# Substitutions in a nanobody designed against ribosomal protein eS17

The target was small ribosomal subunit protein eS17 from Nitrososphaerota, or possibly one domain of it, and the binder was a 126-residue nanobody. All structures here were predicted, and every effect came from comparing modelled interfaces, with nothing measured. Residues are numbered sequentially along each chain, without an antibody numbering scheme.

Target sequence: MDRIRRISQTLLQRYPDRFTTDFEKNKEVLSELTIISSKTLRNHIAGYITKTLKTGSEEKEVIEAEAQAVQ

Starting design: DVQLVESGGGLVQAGGSLRLSCAASGFTLSSYNMYWGRQAPGKGREWVSGINGGDGSTAYASSVKGRFTISRDNAKNTLYLQMNNLKPEDTALYYCVKDLEILEYMVKDMNANLYWGQGTQVTVSS

Folding the sequences together gives this model.
């Protein structure tokens, strides 16, 4: 898990705007951007990235809802 | 100080060959994934080839596979690109590129946070 987290965090830093909350799209993006010898490792990295961005997207939605409510 | 000094570029006829060299200093070349990138006039940076620092495995862009060979000489801390059967579309400024100390994957996209040399010009006339 440390290996997958380390790789995933590095990729998110390198490509802040290339990944989404769609797991299948993220697998495709990884194949375009990288050469990872293990399909299992690539799928785990894609899953970690997807989960990370879903958490960030949920946080952004809460912030925006709160800002609209203040109006 | 990390330095990458490319050489071996020049003017060559289509079908010809060139061998590019990249002398690395300030780090051990075999501890990092290393790439060749290129940039043609009016185009973005393109990944050409890579070599894994750990196991020495290689990869190539589809446009150069079978024609280009990446290699290294660890004793001289030097990276090479043998370019055969050159075509006019291979005309570009060729760069030696150093990745981070992450050997579990190679990066194909040249917009990542990578260290680039100054480049050597390759011009292929028809």
């Amino acid at each position: 898990m440390d290996r997958i987290r380390r790789i995933s965090q590095t990729l998110l830093q390198r490509y802040p705007d290339r990944f989404t909350t769609d797991f299948e799209k993220n697998k495709e993006v990884l194949s375009e951007l990288t050469i990872i010898s293990s399909k299992t490792l690539r799928n785990h990295i894609a899953g970690y990235i997807t989960k990370t961005l879903k958490t960030g997207s949920e946080e952004k939605e809460v912030i925006e809802a709160e800002a609209q409510a203040v109006q | 100080d990390v330095q990458l000094v490319e050489s071996g570029g020049g003017l060559v006829q289509a079908g010809g060959s060139l061998r590019l060299s990249c002398a690395a200093s300030g780090f051990t070349l075999s501890s990092y994934n290393m790439y060749w990138g290129r940039q043609a006039p009016g185009k973005g940076r393109e990944w050409v080839s890579g070599i894994n620092g750990g196991d020495g495995s290689t990869a190539y862009a589809s446009s150069v596979k079978g024609r280009f060979t990446i290699s290294r000489d660890n004793a001289k801390n030097t990276l090479y690109l043998q370019m055969n059967n050159l075509k006019p579309e291979d005309t570009a400024l060729y760069y030696c590129v150093k990745d981070l100390e992450i050997l579990e994957y190679m990066v194909k996209d040249m917009n990542a946070n990578l260290y680039w040399g100054q480049g050597t010009q390759v011009t292929v006339s028809s």

The starting design met the target mainly through CDR3. Binder Y105 lay against a largely hydrophobic patch formed by target I7, L11, T34 and I36, while binder I102 rested on target T10. Binder M106, K108 and D109 made backbone hydrogen bonds with target L33 and I35, and framework W47 also leaned on that isoleucine. Binder D99 and E104 formed salt bridges with target R14 and R6, respectively.

Each mutant was made from, and compared with, the best design so far, called the working design.

## Mutant 1: Y105→R + D109→Q

With Y105→R + D109→Q, the modelled interaction got much weaker, and the pair was dropped. Binder Y105 had covered the hydrophobic patch, and D109 had hydrogen-bonded to target Y15. The mutant had no reliable placement. Arginine probably suited the patch poorly, but the two effects could not be separated.

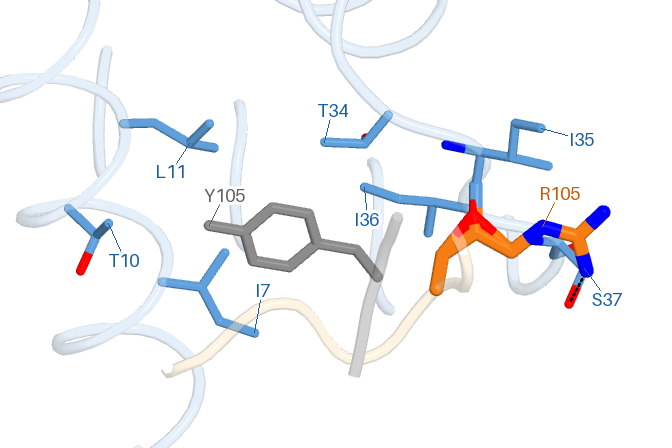
Y105→R near target I7, L11, T34 and I36, with the old side chain in gray, the new one in orange and target residues in blue. In every panel, a dashed line is a polar contact in that particular model; the discussion ignores those that don't recur across predictions.

## Mutant 2: M106→L

M106→L left predicted binding about the same and was not kept. Like methionine, leucine lay against target I35 and hydrogen-bonded to its backbone, as expected of a conservative hydrophobic exchange. Binder D109 lost its backbone bond to target L33 at no evident cost.

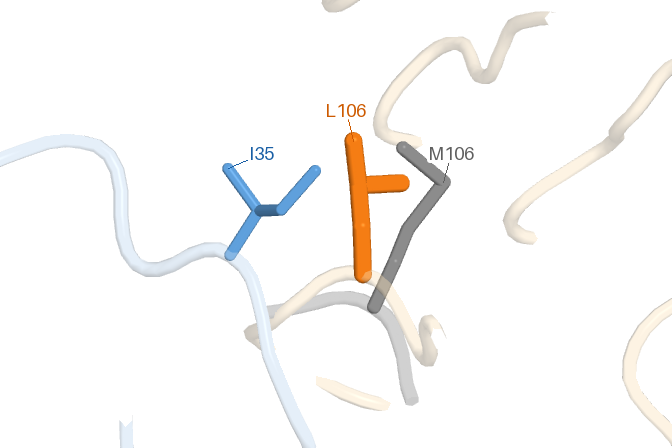
M106→L beside target I35.

## Mutant 3: D99→W + L100→Y

The D99→W + L100→Y mutant was predicted to bind far more weakly and was set aside. Binder D99 had paired with target R14, which L100 only grazed. No dependable pose emerged. Two aromatic rings may have crowded the base of CDR3, though either substitution could have been responsible.

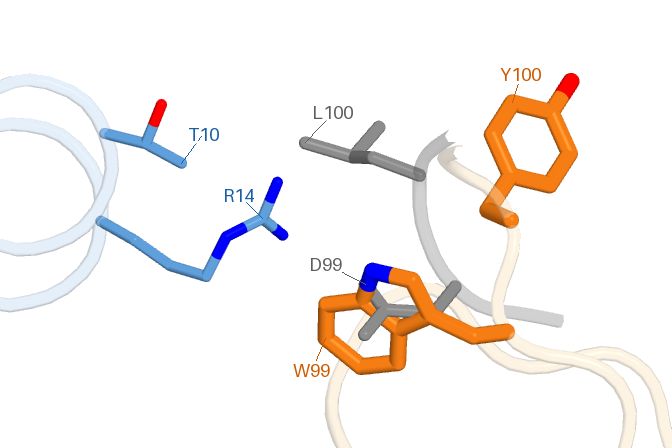
D99→W + L100→Y near target T10 and R14.

## Mutant 4: A112→K + N113→G

A112→K + N113→G made the modelled interaction much stronger, and this became the working design. Binder A112 had scarcely reached target R14 and Y15, whereas the longer lysine lay against both and formed a salt bridge with target D17. G113, like the asparagine before it, only brushed target R14, and binder E101 gained a salt bridge to that arginine. Lysine's reach and glycine's flexibility could each have helped.

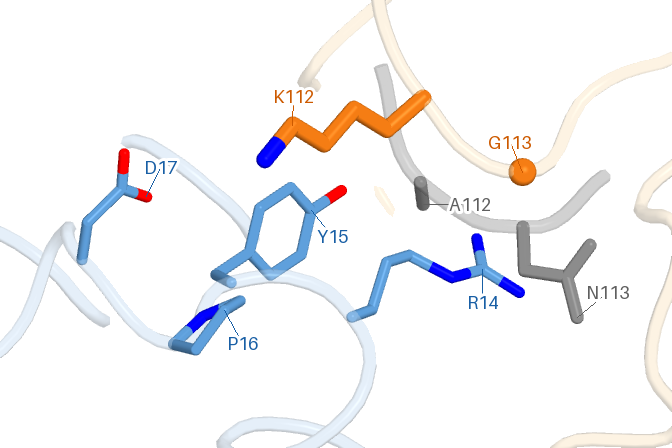
A112→K + N113→G beside target R14, Y15, P16 and D17.

## Mutant 5: M106→L

On the new working design, M106→L weakened predicted binding, so methionine stayed. Leucine kept the backbone bond to target I35 but no longer nestled against it. Binder K112 gained a hydrogen bond to the target R14 backbone while losing its salt bridge to target D17, and binder E104 lost one it had been making with target R3. These distant changes may have mattered more than the local one.

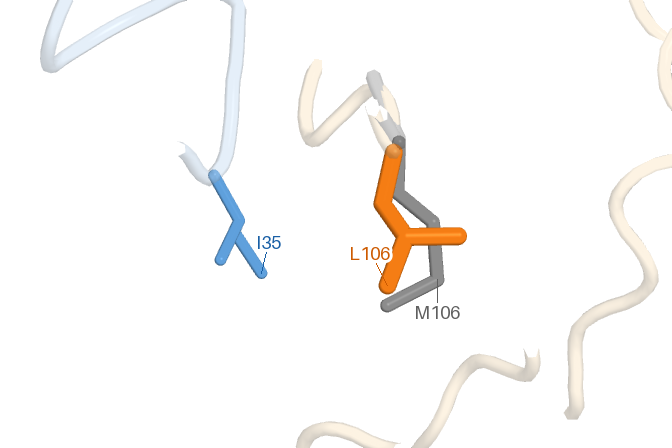
M106→L next to target I35.

## Mutant 6: L103→V

Predicted binding fell sharply with L103→V, which was discarded. Binder L103 had rested on target T10 in the working design, and the mutant could not be placed with confidence. Valine is shorter and branches next to the backbone, so it may have lacked the reach or altered the loop's shape.

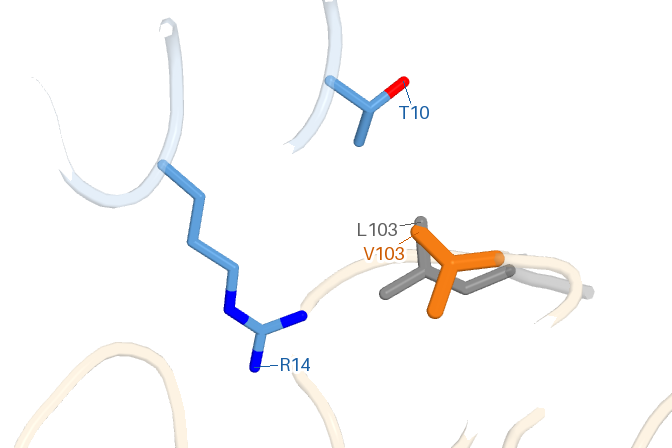
L103→V near target T10 and R14.

## Mutant 7: G113→Y

G113→Y gave a much weaker modelled interaction and was not retained. Glycine had hardly met target R14, while tyrosine lay against it and hydrogen-bonded to its backbone. However, binder L103 and Y105 lost their contacts with target T10, and binder D109 lost its backbone bond to target L33. The ring seemed to gain local contact by shifting the rest of CDR3.

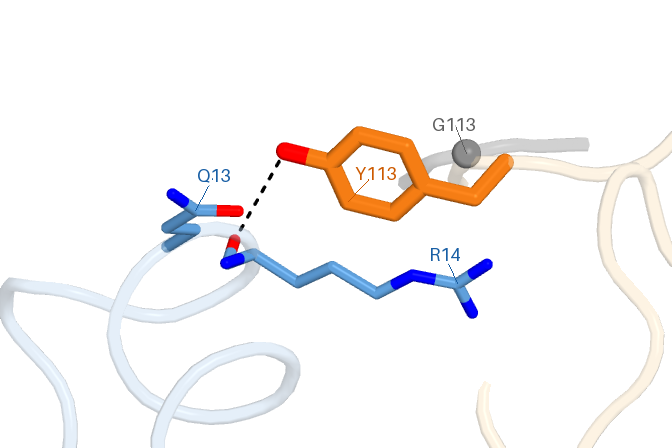
G113→Y beside target Q13 and R14.

## Mutant 8: D99→P

The D99→P mutant was predicted to bind much more weakly, leaving the working design unchanged. Binder D99 had formed a salt bridge with target R14, and with proline no trustworthy pose was found. Besides removing the charge, proline restricts the backbone, which may have distorted the start of CDR3.

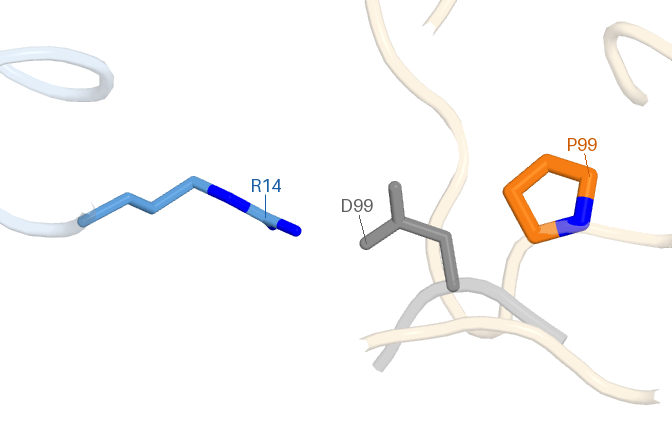
D99→P near target R14.

## Mutant 9: K112→Q

After K112→Q the modelled interaction was far weaker, so lysine stayed. Binder K112 had stretched along target R14 and Y15 to reach D17, and the mutant's placement was uncertain. Shorter, neutral glutamine cannot form that salt bridge. This was probably only part of the explanation, since the starting design had found a pose with alanine here.

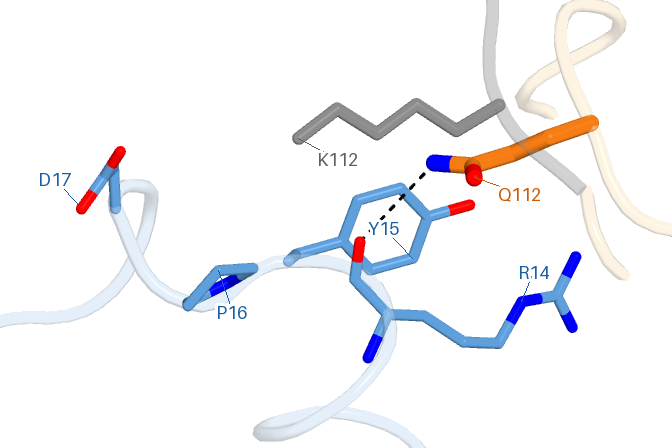
K112→Q near target R14, Y15, P16 and D17.

## Mutant 10: G113→W

G113→W greatly weakened predicted binding and was dropped. Tryptophan pressed against target R14 and Y15, where glycine had made little contact. As with tyrosine, binder L103 and Y105 came away from target T10, and this time binder D99 lost its salt bridge to target R14. Bulk here again appeared to displace the loop.

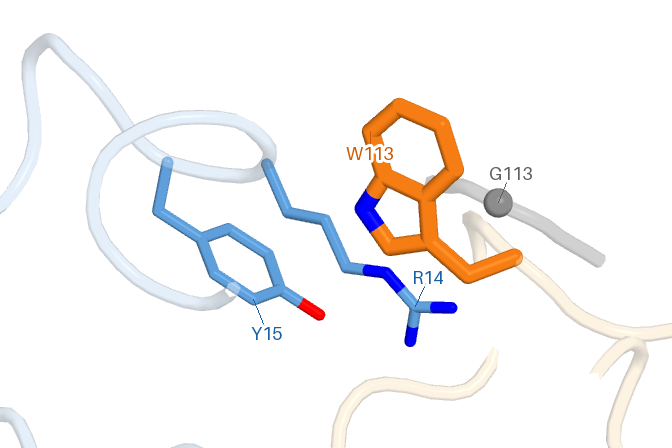
G113→W beside target R14 and Y15.

## Mutant 11: V107→T

The V107→T mutant was predicted to bind more tightly and became the working design. Binder V107 had only skimmed target R14, Y15, L33 and T34. Threonine has a similar shape but carries a hydroxyl, and it hydrogen-bonded to the target L33 backbone, a plausible source of the gain.

Binder L103 also moved from target T10 to R14, and binder K112 bonded to that arginine's backbone. The salt bridges from binder D99 to target R14 and from binder E104 to target R3 disappeared, so neither seemed essential.

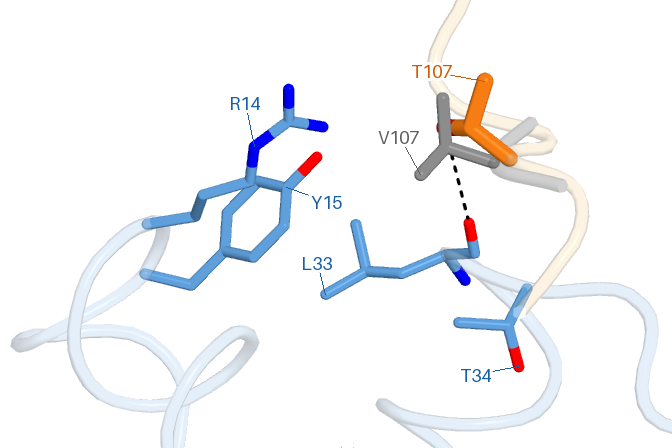
V107→T among target R14, Y15, L33 and T34.

## Mutant 12: E101→Y + M106→I

With E101→Y + M106→I the modelled interaction got weaker, and neither was carried forward. Binder Y101 only grazed target R14, where glutamate had made a salt bridge. Binder I106 preserved methionine's packing and backbone bond with target I35. The lost charge pair was the likelier cause, although it was not tested alone.

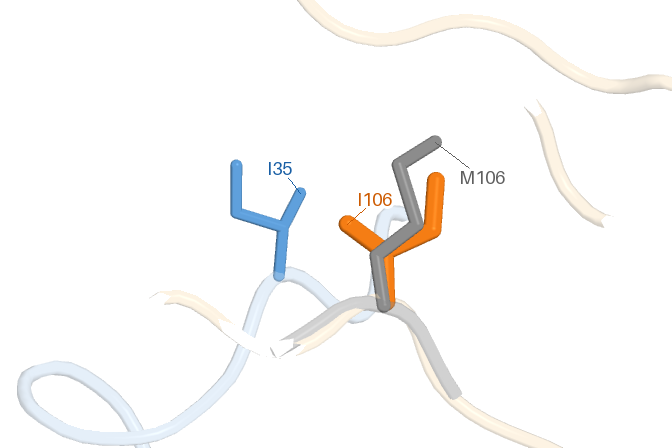
M106→I beside target I35.

## Mutant 13: M106→L

This time M106→L strengthened the modelled interaction and joined the working design. Leucine retained the backbone bond to target I35 and gave up methionine's packing against it, so the contacts did not explain the gain. The same substitution had now been neutral, unfavorable and favorable, suggesting that its effect depended on the surrounding loop.

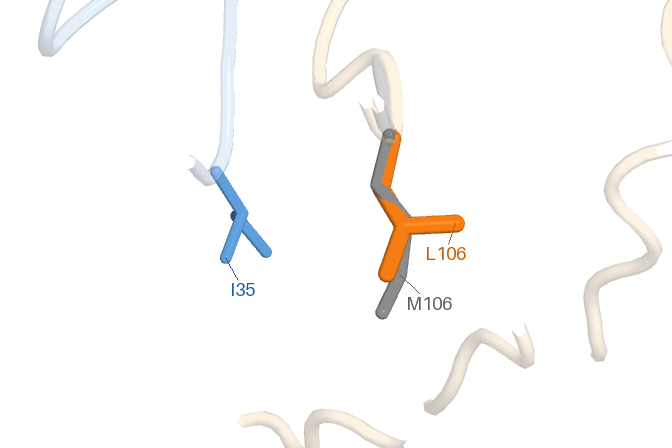
M106→L alongside target I35.

## Mutant 14: D109→M

Binding was predicted to be far weaker with D109→M, which was not adopted. Binder D109 had lain against target Y15 and hydrogen-bonded to it, and the mutant yielded no convincing pose. Methionine is a poor replacement for a carboxylate as a hydrogen-bond acceptor, which may account for the loss.

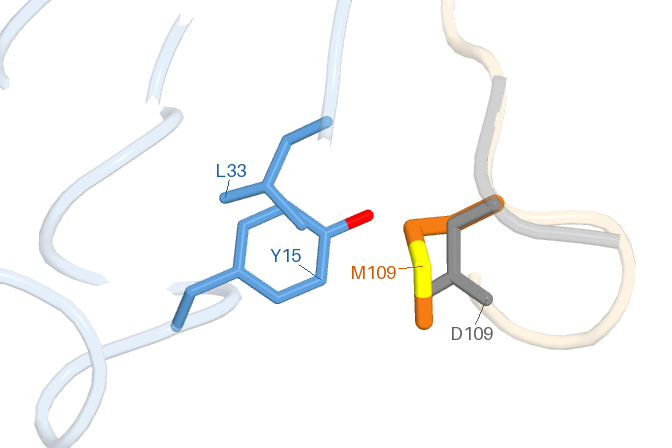
D109→M near target Y15 and L33.

## Mutant 15: K108→P

K108→P left the modelled interaction much weaker, so lysine was kept. Binder K108 had run along target E32 through I35, hydrogen-bonding to the backbones of target S31 and L33. The mutant's position was unresolved. Proline lacks both the long side chain and a backbone NH, so it probably could not sustain that pairing.

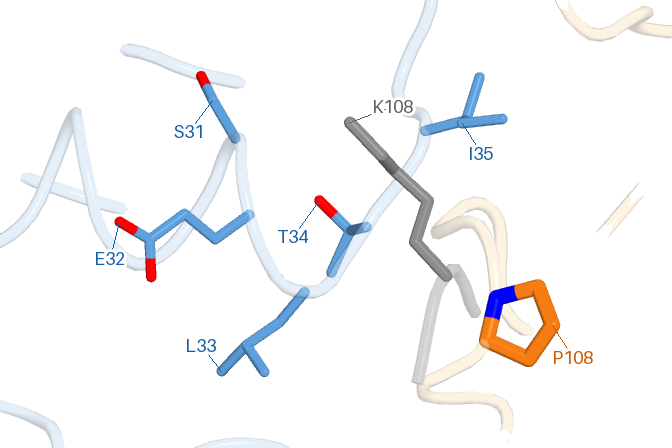
K108→P, laid onto the working design's pose, beside target S31 through I35.

## Mutant 16: E101→D + T107→D

The E101→D + T107→D mutant was predicted to bind much more weakly and was discarded. Binder E101 had paired with target R14, while T107 by now only brushed target Y15 and L33. No reliable pose remained. A shorter acid at 101 may have fallen short of the arginine, or a charge at 107 may have been unwelcome near the target's leucine.

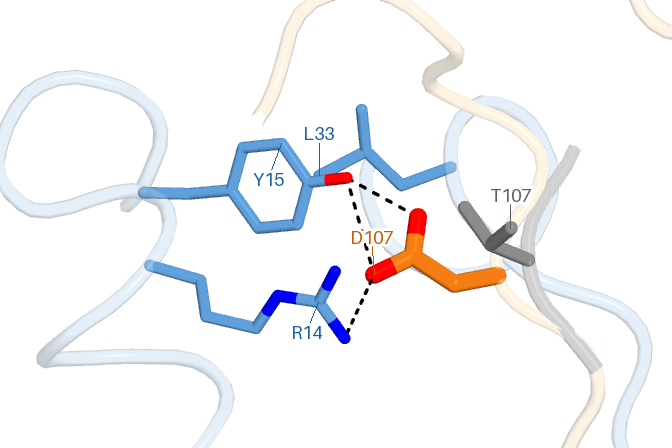
T107→D near target R14, Y15 and L33.

## Mutant 17: E104→V + G113→L

Predicted binding dropped steeply with E104→V + G113→L, and the working design stood. Binder E104 had formed a salt bridge with target R6 and rested on target I7, while G113 had just grazed target R14. The mutant could not be confidently positioned. Both the lost charge and the added bulk at 113 were plausible causes.

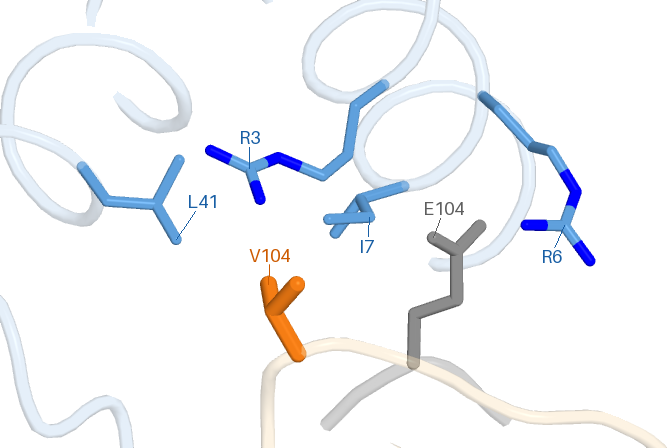
E104→V near target R3, R6, I7 and L41.

## The final design

The best design was mutant 13, carrying M106→L + V107→T + A112→K + N113→G. Its interface was modelled with confidence, and it was predicted to bind far more tightly than the starting design.

Final sequence: DVQLVESGGGLVQAGGSLRLSCAASGFTLSSYNMYWGRQAPGKGREWVSGINGGDGSTAYASSVKGRFTISRDNAKNTLYLQMNNLKPEDTALYYCVKDLEILEYLTKDMNKGLYWGQGTQVTVSS

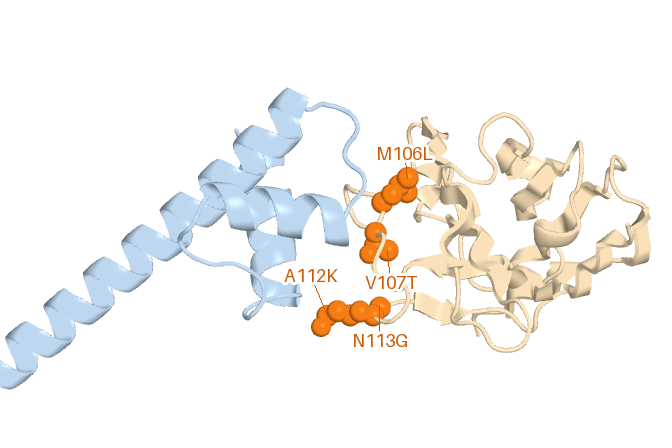
The final complex, with the target in pale blue, the binder in pale orange and the side chains that differ from the start as orange spheres.

## What this target wants from a binder

The predictions favored a CDR3 that covered the target's hydrophobic patch and followed its backbone from S31 to I35. Binder Y105 supplied an aromatic ring for target I7, L11, T34 and I36, while binder L106 and K108 supplied backbone hydrogen bonds. Binder W47 and A59 added nonpolar contact with target I35. Small, polar threonine was preferred over valine at binder 107, although its hydrogen bond did not persist. The best hydrophobic residue at 106 depended on context.

Around the target's arginines, the models favored acidic side chains, with binder E101 facing target R14 and binder E104 facing target R6, though both were changed only in paired substitutions. Near target R14 and Y15, they favored leucine at binder 103, a hydrogen-bonding aspartate at 109, and lysine at 112 followed by glycine. That lysine ended up against target R14 and Y15, without its earlier salt bridge to target D17.

The predictions argued against proline at binder 99 or 108, valine at 103, methionine at 109, glutamine at 112 and bulky residues at 113, where added contacts came at the expense of those elsewhere in the loop.